Mutations in a minibinder against dUTP diphosphatase

The target was dUTP diphosphatase, the enzyme that hydrolyzes dUTP to dUMP. Its sequence, possibly a single domain of the protein, was: MITAGHIKSLLELQKATNVAYFGEEWKNVWSQNAVINSIYREWAEFLDETSRDWKVYGNDVGFHHANAVYELVDVVHFMLCFILMDRTKGEIEEEFEILGGREFTPSALGAVGHRGVTYRLGQFMNEPCVENLMFFLSDACSYMEIDIETYMLAHKRKNDRNRLRAAGGADYDKSAETPLTLEF

The site combined an exposed loop with neighboring helices, where hydrophobic side chains lay among several arginines. The starting binder had 68 residues: MEDIEFLKKLIRRHIADALRFTDDFDEIFEQVLAYIRALSENNGATEEEFEEAYRFLEEQVEEAKAAR

Structure prediction before any mutation:
Amino acid sequence: MITAGHIKSLLELQKATNVAYFGEEWKNVWSQNAVINSIYREWAEFLDETSRDWKVYGNDVGFHHANAVYELVDVVHFMLCFILMDRTKGEIEEEFEILGGREFTPSALGAVGHRGVTYRLGQFMNEPCVENLMFFLSDACSYMEIDIETYMLAHKRKNDRNRLRAAGGADYDKSAETPLTLEF
Amino acid sequence: MEDIEFLKKLIRRHIADALRFTDDFDEIFEQVLAYIRALSENNGATEEEFEEAYRFLEEQVEEAKAAR
Repeated sequence: MITAGHIKSLLELQKATNVAYFGEEWKNVWSQNAVINSIYREWAEFLDETSRDWKVYGNDVGFHHANAVYELVDVVHFMLCFILMDRTKGEIEEEFEILGGREFTPSALGAVGHRGVTYRLGQFMNEPCVENLMFFLSDACSYMEIDIETYMLAHKRKNDRNRLRAAGGADYDKSAETPLTLEF
Repeated sequence: MEDIEFLKKLIRRHIADALRFTDDFDEIFEQVLAYIRALSENNGATEEEFEEAYRFLEEQVEEAKAAR
């Protein structure tokens, strides 16, 4: 079951990652429009990995579970950035006070699968906040048939790889990377 | 914890969200009931809090029916 505590951990990780790469003024490097477009771009990559469930034509339609989970991590990465850019520290702290330690279960709409997760993305894009990210992630994990603890482990693994890529700069050899798995 | 007001907020939201996908009010009631039951059990809601949430769910579904 997802809690606001999971989102708090992800926000802290994301802020630390952004500060490590761009410094304390990292928000000056990005625009809100760039973050929004990055969410939609990563969502399109998630759609490519789940094409079985939406694509009408094509011999290459598939469902690539581990790849789709890691594209979902990339979507959430930018959703976290959007919250951090759209909200003050005080506003985020107020959200955590209101949410408390309450657990969210997947909604009944998670049973509609891909369409339900698409709907949750739309809600988040309309109002980027902790609660709407919790709804999105709960339903997305249900669609992907993973628990929140598996998601958190995948998110950390991808974040660590992204930090290695950034630390290597132009010298980083992406072709030497092994595929990310869901084995933890 | 102020669990009953939070449960009522979630009930309103889940009914509104479900209406975007179905107009079967028996399905909506059963799905939202299952959600609040699981949530109440996981968050340690009292029997009194759960029964209040159940009655609120009934009221909200009937209001949604009447609005259609």

The binder's first helix ran from target Leu99 and Phe104, past Phe135, to Tyr119. Its second helix followed the target loop around Glu103 to Ser107. All structures and binding changes were computational predictions, and none was measured. Each variant was compared with the reference, meaning the best design up to that point.

Arg13Leu was predicted to be strongly deleterious. In the first helix, the arginine had hydrogen-bonded to target Gln123 and Asn132, paired with Glu131 and rested against Phe135. With leucine, the binder could not be placed reliably, suggesting that a purely hydrophobic side chain did not suit this partly polar patch.

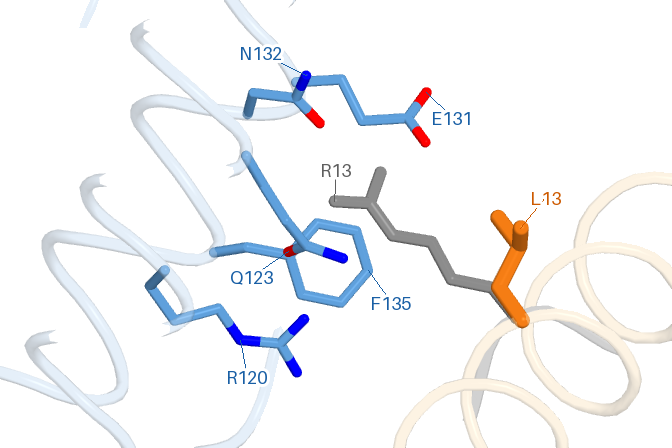
Arg13Leu overlaid on the reference pose near target Gln123, Glu131, Asn132 and Phe135, with the old side chain gray, the new one orange and target residues blue. These views use one predicted model apiece and draw its polar contacts as dashes; a bond that most other predictions lack is treated as absent in the text.

Asp17Leu made predicted binding much weaker. One turn farther along, the aspartate had formed a salt bridge with target Arg120 and hydrogen bonds with Tyr119 and Gln123. Leucine could supply neither kind of interaction, which probably explained why no dependable binding arrangement emerged.

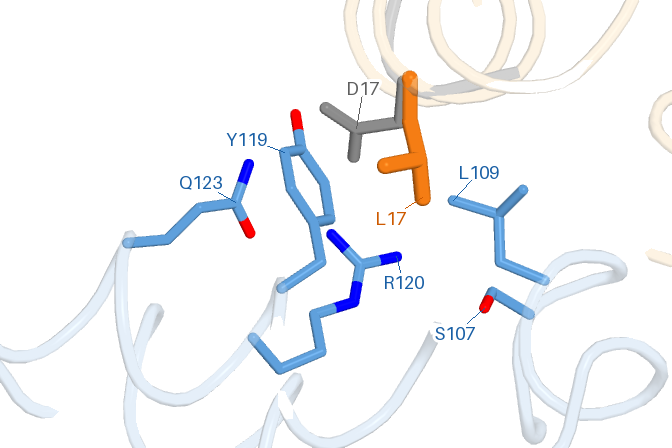
Asp17Leu overlaid on the reference pose beside target Tyr119, Arg120 and Gln123.

Arg20Tyr came out ahead in the prediction and was carried forward. Both side chains, late in the first helix, lay against target Tyr119. The gain may have come from removing a positive charge near an arginine-rich surface, although the contacts alone did not establish a cause.

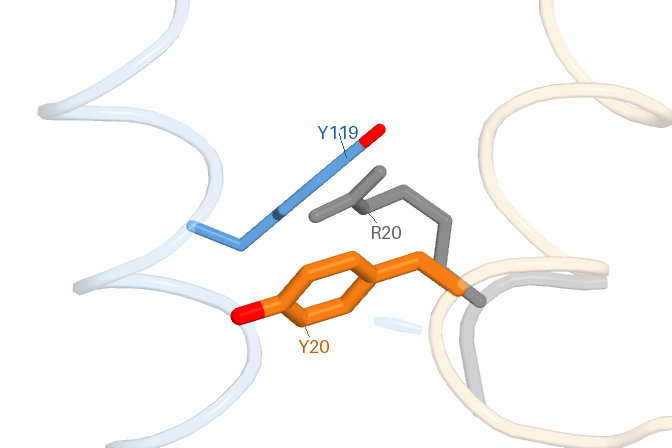
Arg20Tyr beside target Tyr119.

Lys9Tyr was predicted to be neutral, and the reference kept its lysine. A salt bridge from the first helix to target Glu131 gave way to a hydrogen bond and packing with the same glutamate, apparently an even exchange.

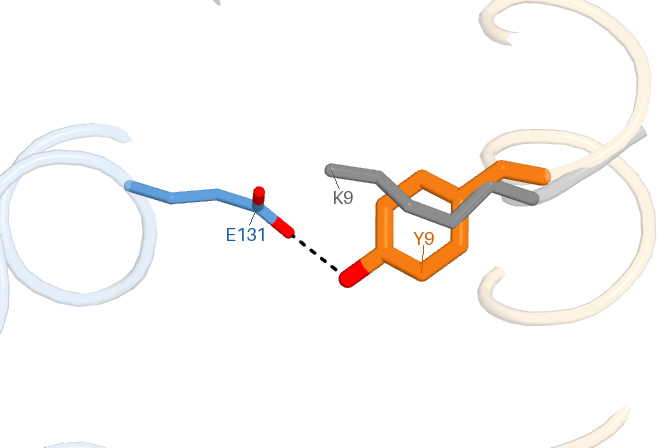
Lys9Tyr beside target Glu131.

Phe6Lys + Asn42Gln was predicted to destabilize the complex greatly. Binder Phe6 had nestled against target Leu99, Arg102 and Phe104, whereas Asn42 in the second helix only grazed the target. The variant had no reliable placement. Putting a positive charge into a hydrophobic patch beside an arginine seemed the likelier cause, but the mutations were not separated.

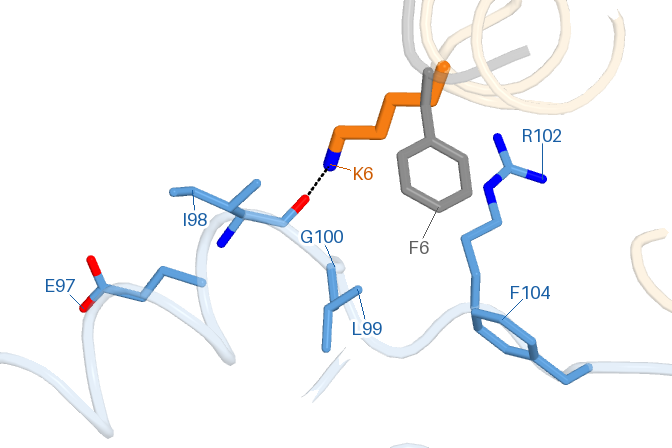
Phe6Lys among target Leu99, Arg102 and Phe104.

Arg13Leu, now made in the reference carrying Tyr20, fell far behind in the prediction. Again the polar group that reached target Gln123, Glu131 and Asn132 was gone, and again the binding arrangement was uncertain.

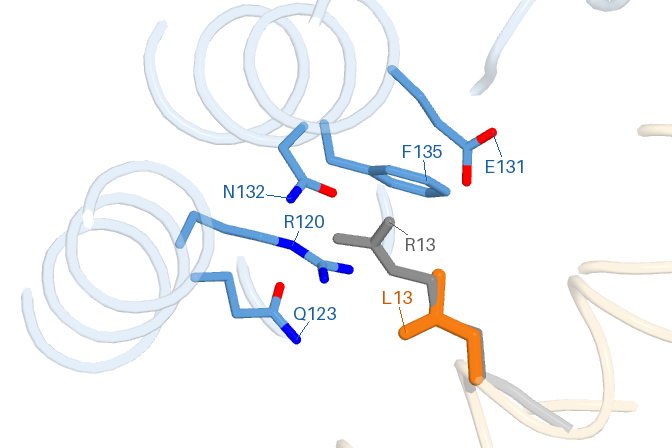
Arg13Leu overlaid on the reference pose near target Gln123, Glu131 and Asn132.

Asp3Met + Arg13Lys had a large positive predicted effect and became the reference. Near the start of the first helix, Met3 packed against target Arg102 in place of a salt bridge. Lys13 kept the contacts with target Gln123 and Phe135, lost those with Glu131 and Asn132, and remained near the like charge of Arg120. Elsewhere, binder His14 gained a hydrogen bond to target Arg120, and binder Asn43 gained packing against target Glu103. A better overall fit may have outweighed the lost salt bridges, but neither mutation could be credited alone.

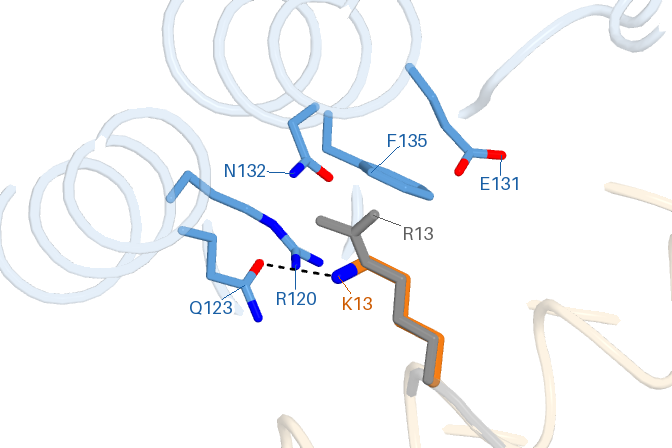
Arg13Lys with target Arg120, Gln123, Glu131, Asn132 and Phe135.

For Lys9Ala + Tyr35Phe, predicted binding was far weaker. Ala9 lost the link to target Glu131, while Phe35 in the second helix still lay along target Thr105, Pro106 and Ser107. Added packing between binder Asp17 and target Leu109 did not compensate. The missing Glu131 contact was a plausible cause, though the tyrosine hydroxyl might also have mattered.

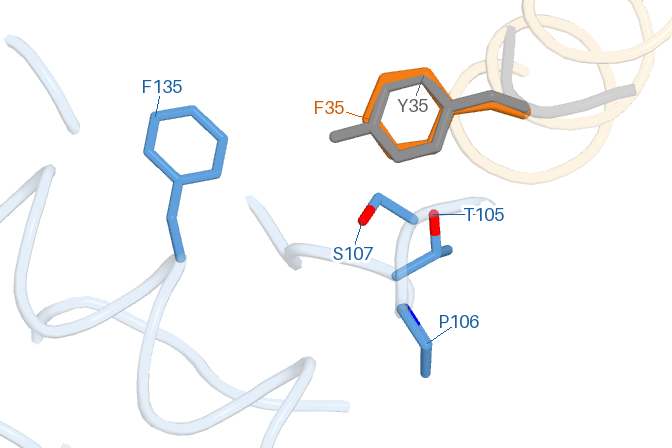
Tyr35Phe alongside target Thr105, Pro106 and Ser107.

Phe21Asn was predicted to be highly deleterious. Toward the end of the first helix, the ring had covered target Leu109, Arg115 and Tyr119. Asparagine offered only a hydrogen bond to Arg115, probably a poor return for the buried hydrophobic surface it gave up.

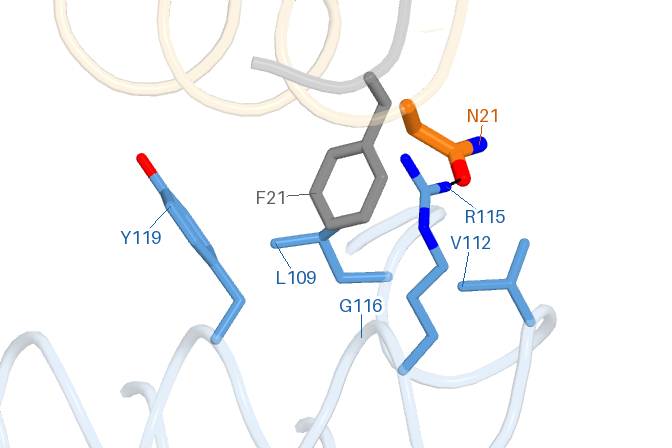
Phe21Asn among target Leu109, Val112, Arg115 and Tyr119.

Leu39Phe was predicted to stabilize the complex and joined the reference. From the second helix, leucine had only brushed the target loop, whereas the larger ring reached Arg102 and Phe104. Binder Phe6 also picked up contact with target Leu99. Better filling of this region seemingly outweighed the loss of contacts from binder Met3, His14 and Tyr35 to target Arg102, Arg120 and Thr105, respectively.

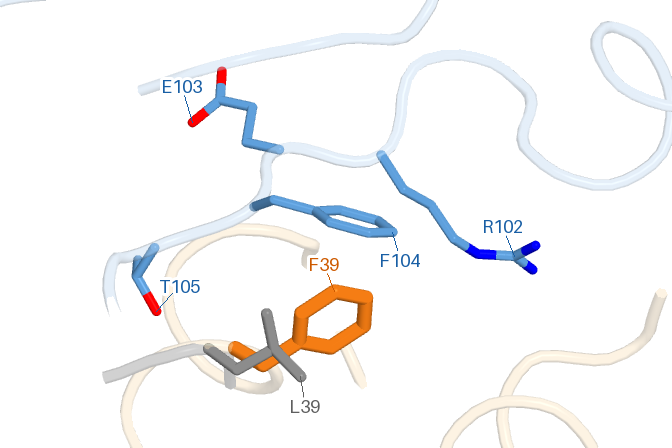
Leu39Phe beside target Arg102, Glu103, Phe104 and Thr105.

The predicted effect of Tyr35Phe + Asn43Gln was strongly negative. Along the target loop, Phe35 exchanged contact with Ser107 for Thr105. Gln43 kept a hydrogen bond to the backbone of target Glu103 and added one to that of Arg102, while binder Phe39 gained packing against Glu103. These contacts did not explain the loss.

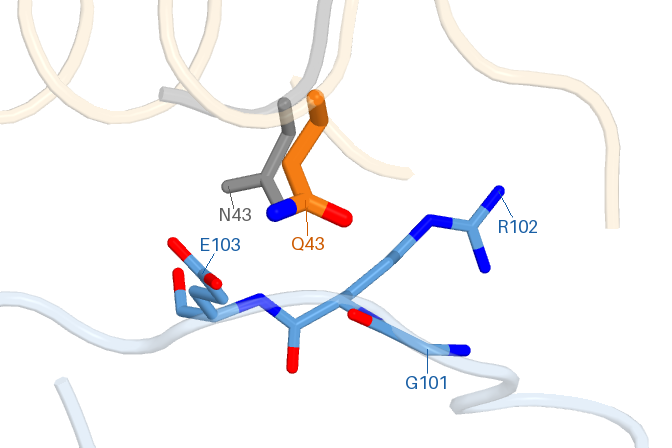
Asn43Gln beside target Gly101, Arg102 and Glu103.

Asp17Arg came out far behind in the prediction. The salt bridge to target Arg120 became a meeting of like charges, and the hydrogen bonds to Tyr119 and Gln123 disappeared. The binder shifted, its Lys13 losing target Gln123 and its Phe21 losing target Tyr119. Together with the leucine variant, this pointed to a need for the carboxylate.

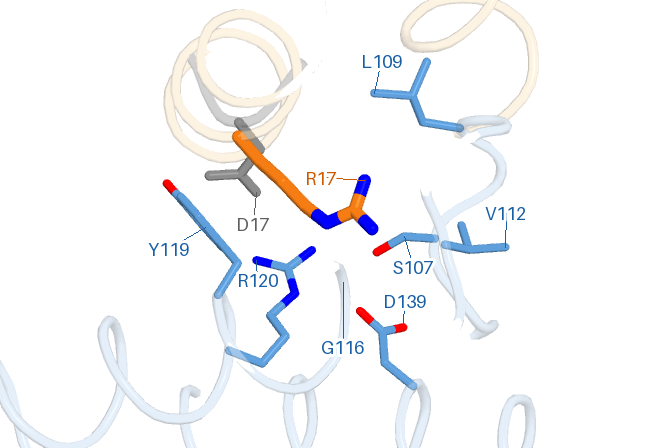
Asp17Arg with target Ser107, Tyr119 and Arg120.

Ala38Leu left predicted binding about the same and was not kept. The longer side chain in the second helix packed against target Thr105, which alanine had scarcely reached, but this extra contact brought no evident benefit.

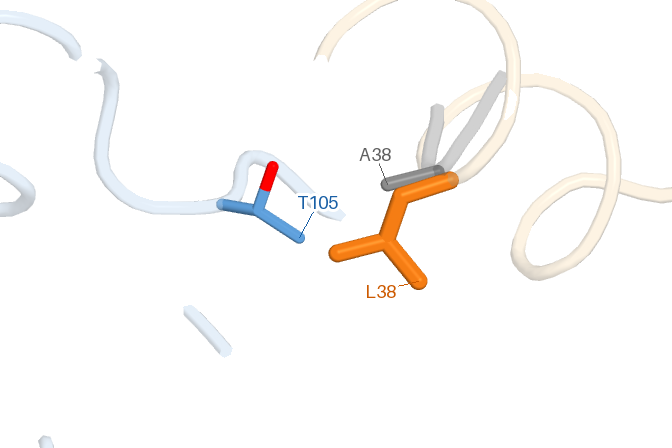
Ala38Leu beside target Thr105.

Met3Trp + Lys13Tyr was predicted to be severely destabilizing. In the reference, Met3 made only glancing contact with target Arg102, while Lys13 engaged target Gln123 and Phe135. No trustworthy placement was found for the variant. A rigid ring may have fitted poorly where flexible lysine and arginine had been accommodated, though the tryptophan could also have contributed.

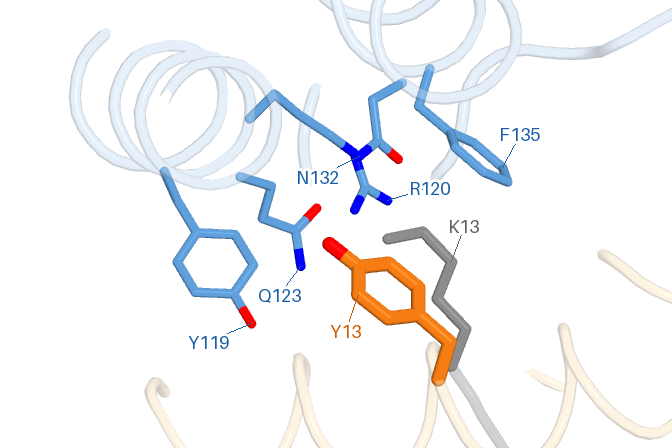
Lys13Tyr overlaid on the reference pose near target Arg120, Gln123 and Phe135.

Lys9His + Glu41Arg came out level in the prediction, leaving the reference unchanged. Like tyrosine before it, His9 replaced the salt bridge to target Glu131 with a hydrogen bond and packing. Binder position 41, in the second helix, made no lasting target contact with either charge.

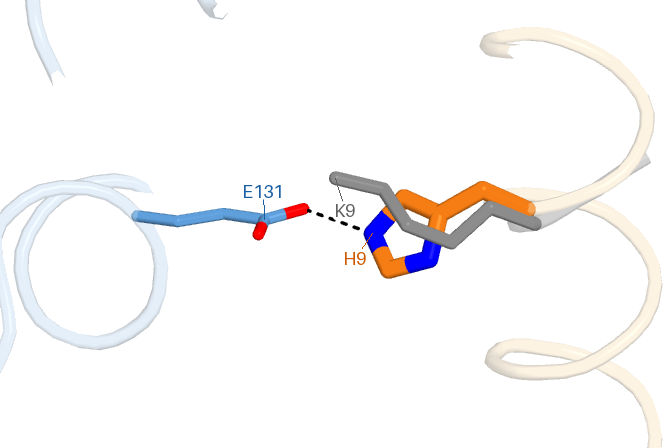
Lys9His beside target Glu131.

With Met3Asp + Asn43Lys, predicted binding was much weaker. Asp3 restored the salt bridge to target Arg102, but Lys43 lost both packing and the backbone hydrogen bond with target Glu103. Binder Asn42 gained contact with that glutamate, and the binder's Met1 left target Ile98. Either mutation could have been responsible, and the recovered salt bridge was not enough to prevent the loss.

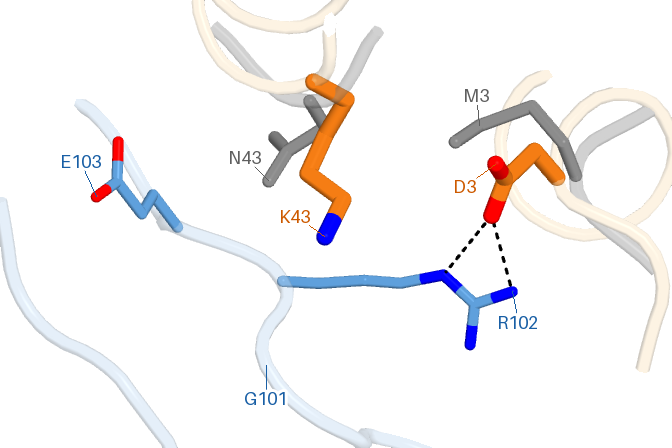
Met3Asp + Asn43Lys around target Gly101, Arg102 and Glu103.

Tyr20Asp was predicted to be neutral and was not adopted. Aspartate stayed against target Tyr119 and added a hydrogen bond to it. An aromatic ring therefore seemed unnecessary here, consistent with the earlier gain having come from removing arginine.

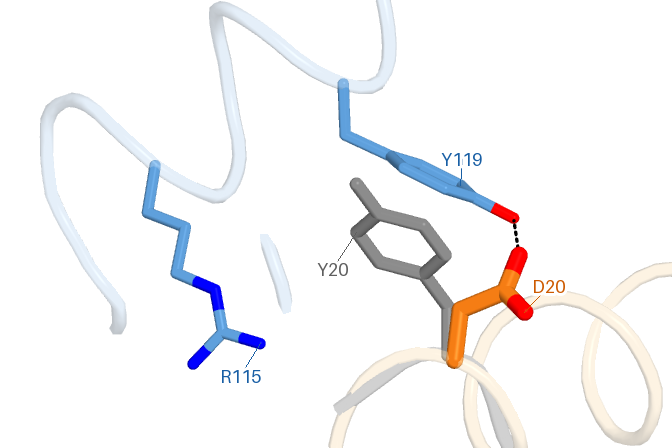
Tyr20Asp near target Arg115 and Tyr119.

Asn43Gln alone was predicted to be strongly deleterious. Glutamine preserved the packing against target Arg102 and Glu103 and the bond to the Glu103 backbone, so the contacts gave no explanation, though its extra length may have strained the fit. This mutation could have accounted for the loss with Tyr35Phe + Asn43Gln, leaving the effect of Tyr35Phe unresolved.

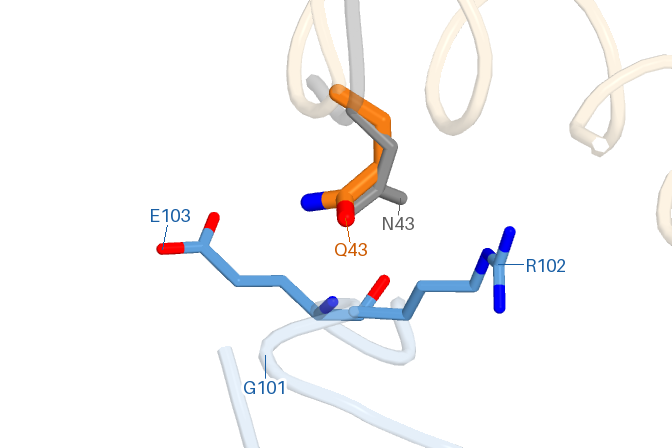
Asn43Gln with target Gly101, Arg102 and Glu103.

The best design overall carried Asp3Met + Arg13Lys + Arg20Tyr + Leu39Phe. Its predicted binding was far stronger than that of the start, and its interface was modelled with confidence. Its sequence was: MEMIEFLKKLIRKHIADALYFTDDFDEIFEQVLAYIRAFSENNGATEEEFEEAYRFLEEQVEEAKAAR

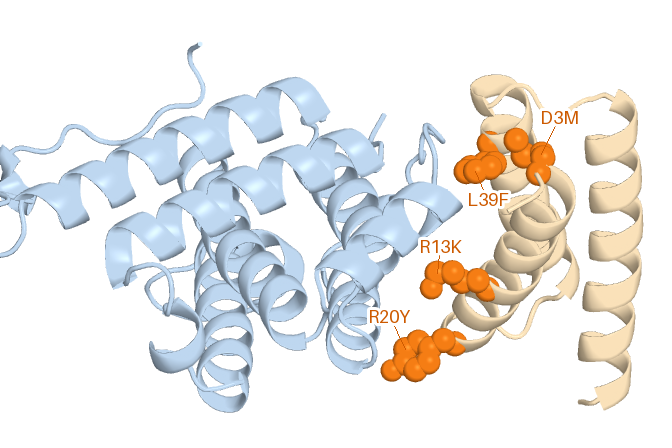
The final complex, with the target pale blue, the binder pale orange and the side chains that differ from the start shown as orange spheres.

Taken together, the predictions favored a polar center flanked by hydrophobic packing. At the center, binder position 17 called for aspartate facing target Tyr119, Arg120 and Gln123. Position 13 suited a long, flexible hydrogen-bond donor reaching target Gln123 across Phe135, with lysine doing best in combination with Met3. On the flanks, phenylalanine was favored at binder position 21, against target Leu109 and Tyr119, and at 39 and probably 6, against target Arg102 and Phe104. Along the target loop, binder Asn43 was preferred, and Tyr35 remained the cautious choice. Binder Leu10 and His14 also covered target Phe135 but were never varied.

The predictions allowed more freedom elsewhere in the binder. Position 9 accepted side chains able to bond with target Glu131, position 20 took tyrosine or aspartate over arginine, and positions 38 and 41 tolerated the mutations tried. The changes to avoid, by prediction, were leucine at 13 or 17, a positive charge at 17, a small polar residue at 21 and a longer side chain at 43.